Biochemist: The target is a winged helix-turn-helix domain-containing protein from Haloarculaceae, possibly just one domain of it.

Target: MDGRKSAYWMEQLDERIMEFIRSEGWASPRLLEGERGFSASERRIRERCMCLHYAGFIEPIHGDMYDLTSEGILYLKGDLDAEHYPEPTPSKVFKDRYATPSDWAHASVKPYW

Starting binder: MFKVLMRKLILLMRKFMKANEGEVEAVAEKVKGVLRQLKEVMKKEKDEQVKYRSRFLLNFVIEESQQMYEKFGKQPIKEIIELAEEILEIVS

Here is the predicted structure of the unmutated complex.
Amino acid sequence: MDGRKSAYWMEQLDERIMEFIRSEGWASPRLLEGERGFSASERRIRERCMCLHYAGFIEPIHGDMYDLTSEGILYLKGDLDAEHYPEPTPSKVFKDRYATPSDWAHASVKPYW
Amino acid sequence: MFKVLMRKLILLMRKFMKANEGEVEAVAEKVKGVLRQLKEVMKKEKDEQVKYRSRFLLNFVIEESQQMYEKFGKQPIKEIIELAEEILEIVS
């Protein structure tokens, strides 16, 4: 609970996602959107899952279903400093959301960081 | 009981998806065993959130087992699909 060593990019939603996975064994953005206590959209949850996956705290099982990694478990226990793990940035995490380089050239939407 | 069975099913399904021809039937029988236990639990389940979660997991089982059946053609794999579809009916 207390004593987690978060990185500056982490949000409370990230904690809620990882806690749910610890409790239930897995999660997906669509599943979490329908859960009591989650007020975030499926899209927002998916973005956070992609960030957490990039940082190494969760891993895909099948499609967009995730499990905790050993690092994710240690983070929740306060035994891991997230600042020492890869920082998710929009260019690193969301590059696959655009189909081709030409699509990027015409897009006015800035990827979330 | 539900959480324990779900975690066991996920672990077995990951092993099943990586099984070769020599081991796929044995792993399939273990998956069937967990599904039989899950079926009995879900017959009595009243919590709509538990049912909601189980539908996602059952769709995962069906999708991957269909791919494994296309690959190996073994009867125990077809039985996984049939059993998972039965449970999905119960929780729908």

Where do they meet?

Structural biologist: Binder helices 1 and 3 cover a site that includes the target's hydrophobic W26, L31, I61 and M65 and acidic E24 and E35. All structures and binding effects here are computed predictions, not experimental measurements.

Biochemist: What does the replacement Y52->S do in the first round?

Structural biologist: Y52, on helix 3, rests against target L31 and G34 and hydrogen-bonds to the backbone of R30 and L31. Predicted binding is much weaker with serine. No reliable pose emerges, probably because serine is too short to supply those contacts.

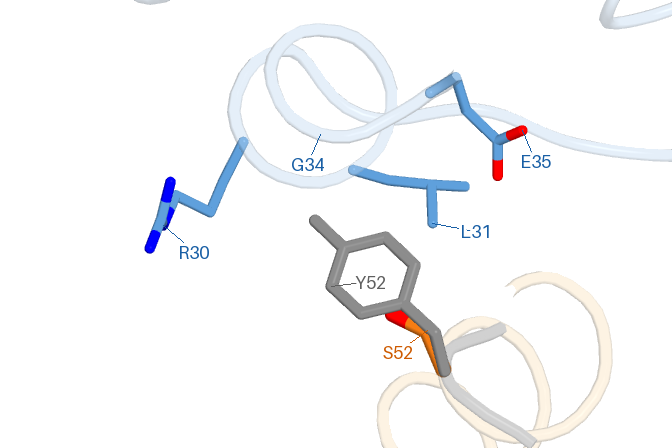
Y52->S near target R30, L31, G34 and E35, with the old side chain gray, the new one orange and target residues blue. Here and below, any dashes link polar atoms that lie close in one sampled model; some don't hold up in repeat predictions, and the text doesn't count them.

Biochemist: And next door, R53->V?

Structural biologist: R53 forms salt bridges with target E24 and E35 and touches F20 and L31. Computed binding goes down sharply. The binder cannot be placed with confidence, plausibly because both charge pairs are lost.

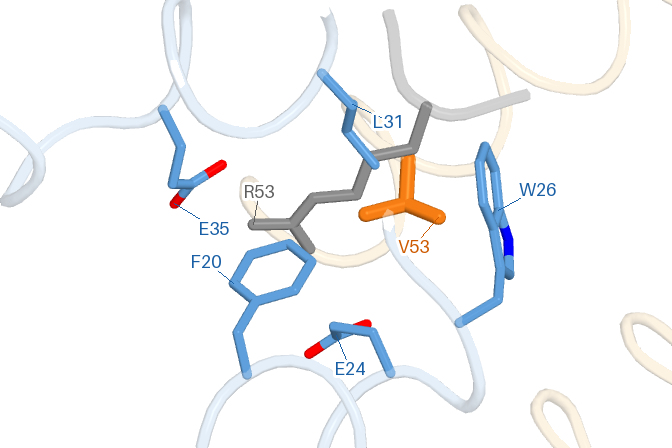
R53->V beside target F20, E24, W26, L31 and E35.

Biochemist: What about a larger side chain, R53->Y?

Structural biologist: This removes the same two salt bridges, and is predicted to be strongly deleterious. The pose is again uncertain, suggesting that bulk cannot substitute for positive charge.

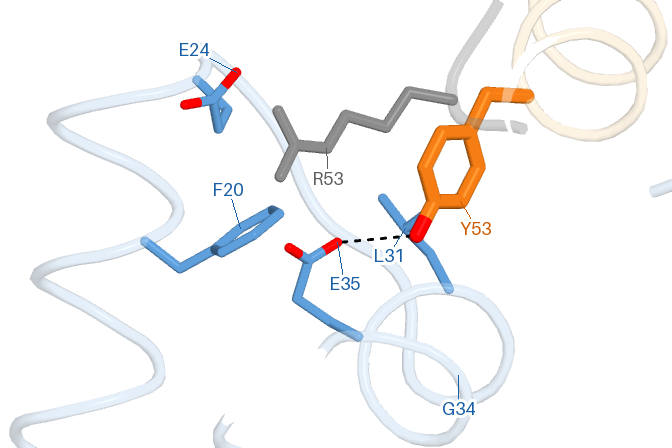
R53->Y beside target F20, E24, L31, G34 and E35.

Biochemist: How does K3->L fare on helix 1?

Structural biologist: K3 hydrogen-bonds to target S23 and pairs with E24. The predicted effect is negative. There is no dependable pose, but leucine's inability to make either polar interaction is a likely cause.

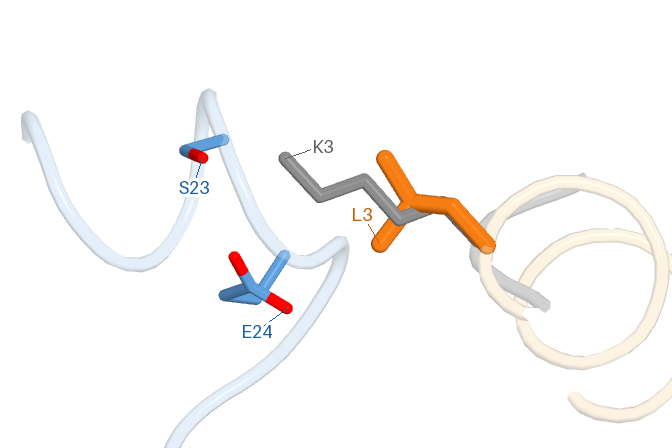
K3->L with target S23 and E24.

Biochemist: What happens with E63->P?

Structural biologist: E63, on helix 3, hydrogen-bonds to target H62. The replacement is predicted to be neutral and is not kept. Proline makes no lasting contact, and binder R53 loses touch with target L31, so both interactions seem dispensable.

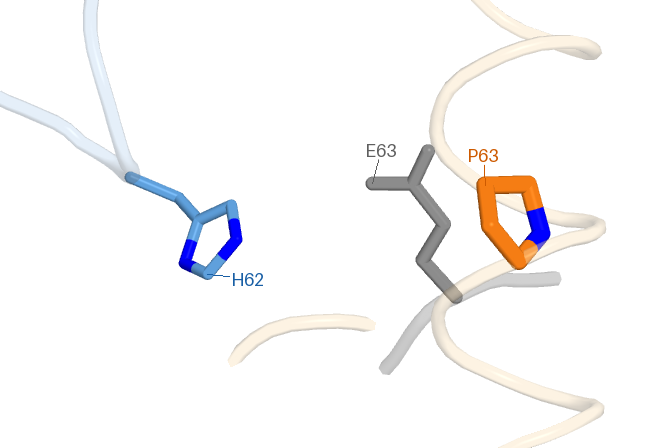
E63->P near target H62.

Biochemist: And Q49->K?

Structural biologist: Q49, also on helix 3, only grazes target G34, E35 and R36. Predicted binding is weaker. The pose is unresolved, though repulsion between lysine and target R36 might contribute.

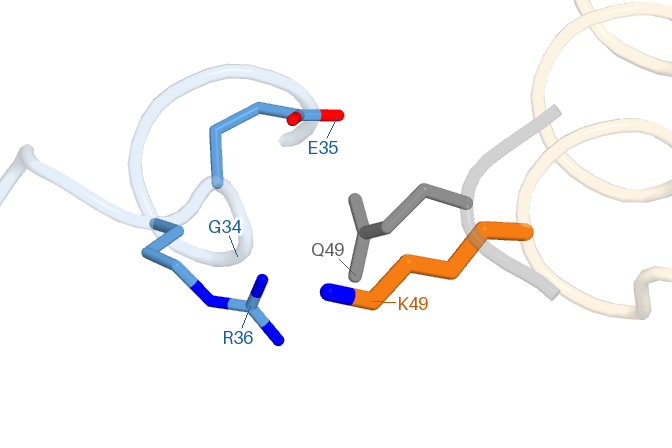
Q49->K near target G34, E35 and R36.

Biochemist: What about S54->V on that helix?

Structural biologist: S54 has no persistent contact with the target. Computed binding goes down. No trustworthy pose results, and the contacts do not explain why.

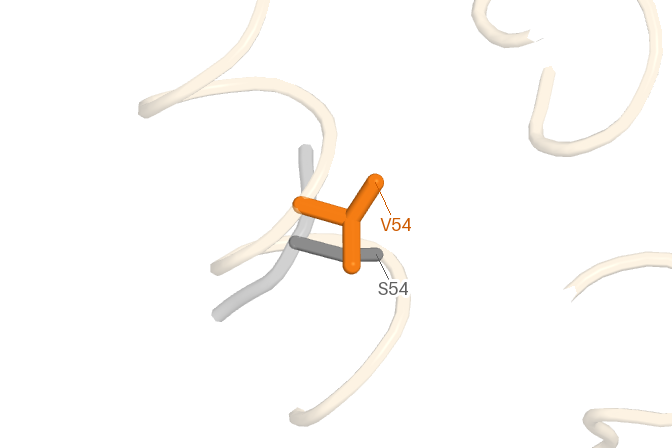
S54->V, with no target residue close enough to draw.

Biochemist: Back on helix 1, what does R14->A do?

Structural biologist: R14 forms a salt bridge with target E59 and leans on I61. Predicted binding is much stronger, making this the running best. Alanine just brushes target H62. Binder R7 gains a salt bridge to target D67 and a hydrogen bond to the G25 backbone, while binder K3 shifts its bond to the backbone of target S23. Binder E64 loses its bond to target H62, and binder R53 its contact with target L31. Removing the bulky arginine may let helix 1 settle more favorably.

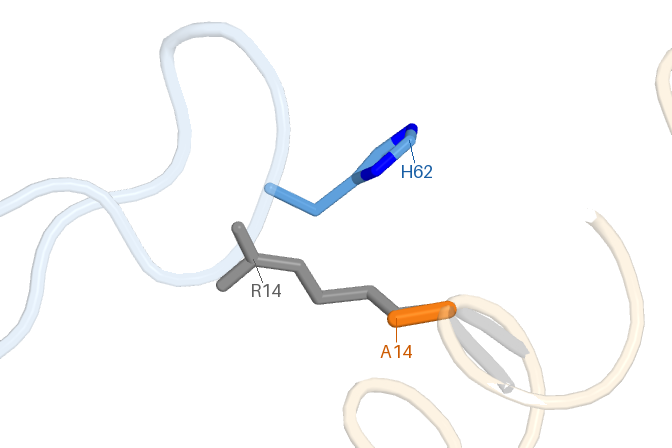
R14->A beside target H62.

Biochemist: With A14 carried forward, what about F60->Y?

Structural biologist: F60, on helix 3, lies against target H62 and M65. Computed binding is about unchanged, so phenylalanine stays. Tyrosine retains only the M65 contact, and its hydroxyl apparently adds nothing useful.

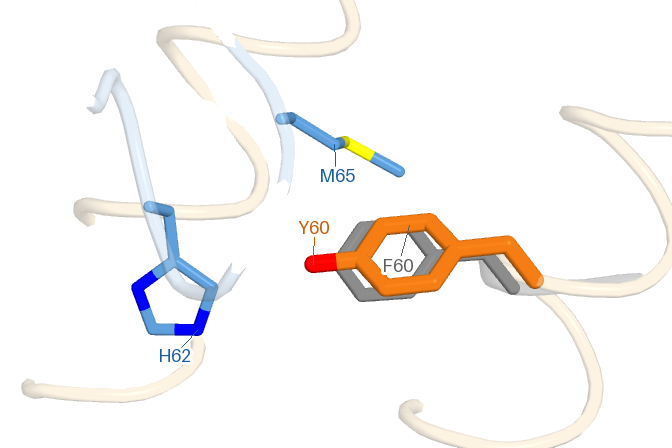
F60->Y with target H62 and M65.

Biochemist: And F60->M?

Structural biologist: Here the ring touching target H62 and M65 gives way to a flexible chain. The predicted effect is positive, and M60 joins the running best. Methionine keeps both contacts, binder L57 now reaches target M65, and binder E64 touches and hydrogen-bonds to target H62. Flexibility probably lets these neighbors fit more closely.

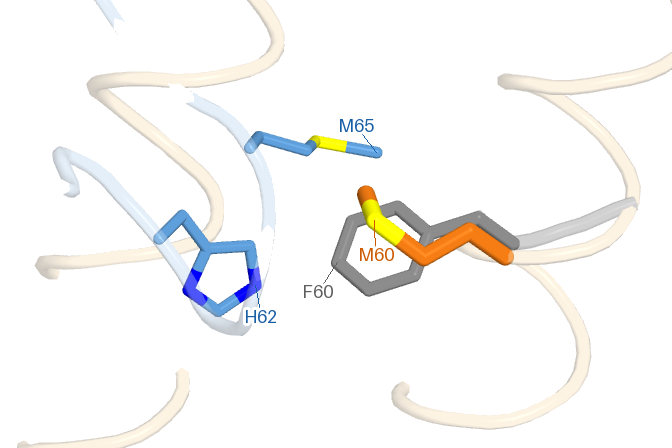
F60->M with target H62 and M65.

Biochemist: What does the R7->H round show?

Structural biologist: R7, on helix 1, bonds to the target's G25 backbone and pairs with D67. Histidine is predicted to be deleterious. It makes only a hydrogen bond to D67, presumably being too short and too weakly charged to do both jobs.

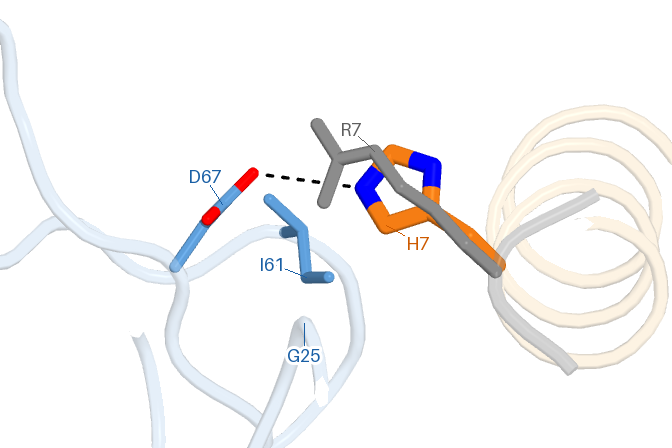
R7->H among target G25, I61 and D67.

Biochemist: How does Q49->K behave in this background?

Structural biologist: Q49 now hydrogen-bonds to target E35 and rests on R36. Computed binding goes down here too. Lysine holds neither contact, suggesting that a neutral amide better suits this spot beside opposite charges.

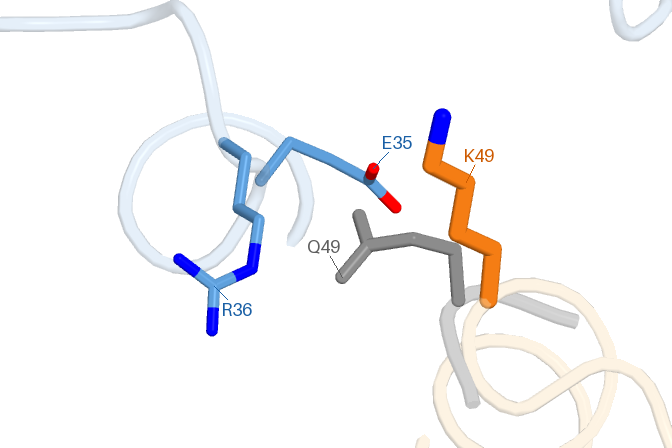
Q49->K beside target E35 and R36.

Biochemist: What about I10->Q?

Structural biologist: I10, on helix 1, nestles against target W26, I61 and M65. Predicted binding is far weaker. Glutamine still meets W26 and M65 but loses I61, and burying its polar amide on this hydrophobic patch is probably costly.

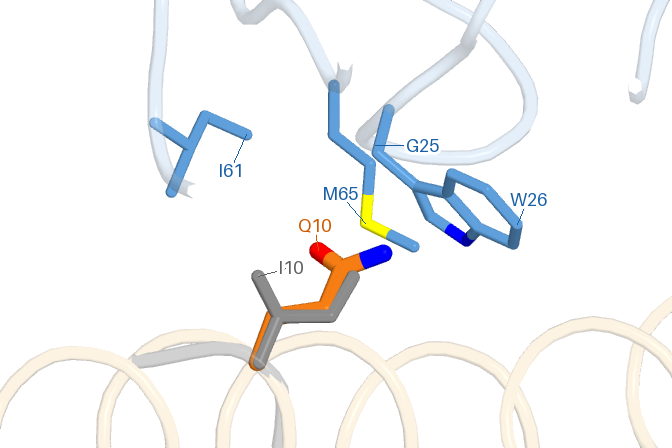
I10->Q among target G25, W26, I61 and M65.

Biochemist: And R7->K?

Structural biologist: The arginine still links the target's G25 backbone and D67. Lysine is predicted to be beneficial and enters the running best. It preserves both interactions and adds packing against target G25 and I61, while binder L11 also reaches I61. A slimmer side chain with the same charge seems to fit more snugly.

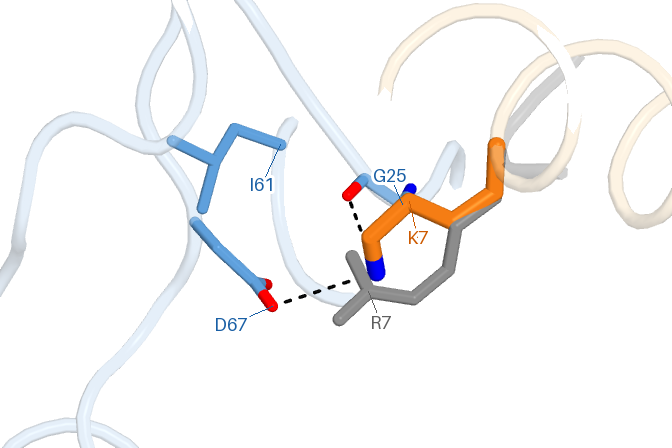
R7->K among target G25, I61 and D67.

Biochemist: What does Y52->V do?

Structural biologist: In the running best, Y52 contacts target L31, G34 and E35 and hydrogen-bonds to the L31 backbone. The predicted effect is negative. Valine makes no stable contact, so, like serine, it probably lacks the reach.

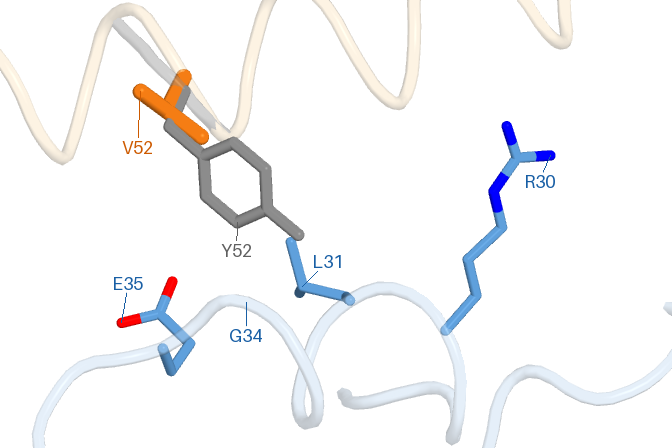
Y52->V near target R30, L31, G34 and E35.

Biochemist: And E63->S?

Structural biologist: E63 now only skims target W113. The predicted effect is neutral, and glutamate stays. Serine has no consistent target contact, although binder Q49 gains a hydrogen bond to target R36. As with proline, position 63 appears to matter little.

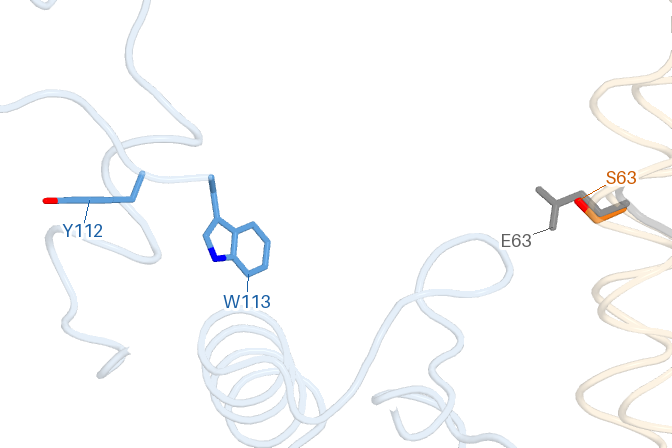
E63->S near target Y112 and W113.

Biochemist: Which design ranks highest overall?

Structural biologist: The one carrying R7->K + R14->A + F60->M, whose predicted binding is much stronger than the starting binder's, with a confidently modelled interface.

Its sequence: MFKVLMKKLILLMAKFMKANEGEVEAVAEKVKGVLRQLKEVMKKEKDEQVKYRSRFLLNMVIEESQQMYEKFGKQPIKEIIELAEEILEIVS

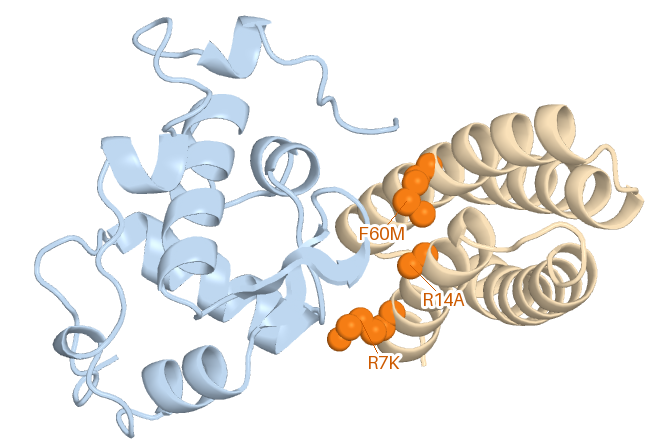
The whole complex, target pale blue and binder pale orange, with the side chains of R7->K + R14->A + F60->M as orange spheres.

Biochemist: So what does this target want from a binder?

Structural biologist: The predictions favor a hydrophobic center flanked by well-placed positive charges. In the center, they favor nonpolar isoleucine at binder position 10, against target W26, I61 and M65, and flexible methionine over an aromatic ring at position 60. Binder F56 also covers target W26 and L31, though no replacement tests it.

Around that center, they favor lysine at 3 for target E24, lysine at 7 for target D67, and arginine at 53 for target E24 and E35. They also prefer a tyrosine at 52 that reaches the target backbone, neutral glutamine at 49 and small alanine at 14, while position 63 is tolerant.

They disfavor shortening binder residue 52, removing the charge at 3, 7 or 53, and putting glutamine at 10, lysine at 49 or valine at 54. Arginine at 14 is disfavored too, even though it forms a salt bridge.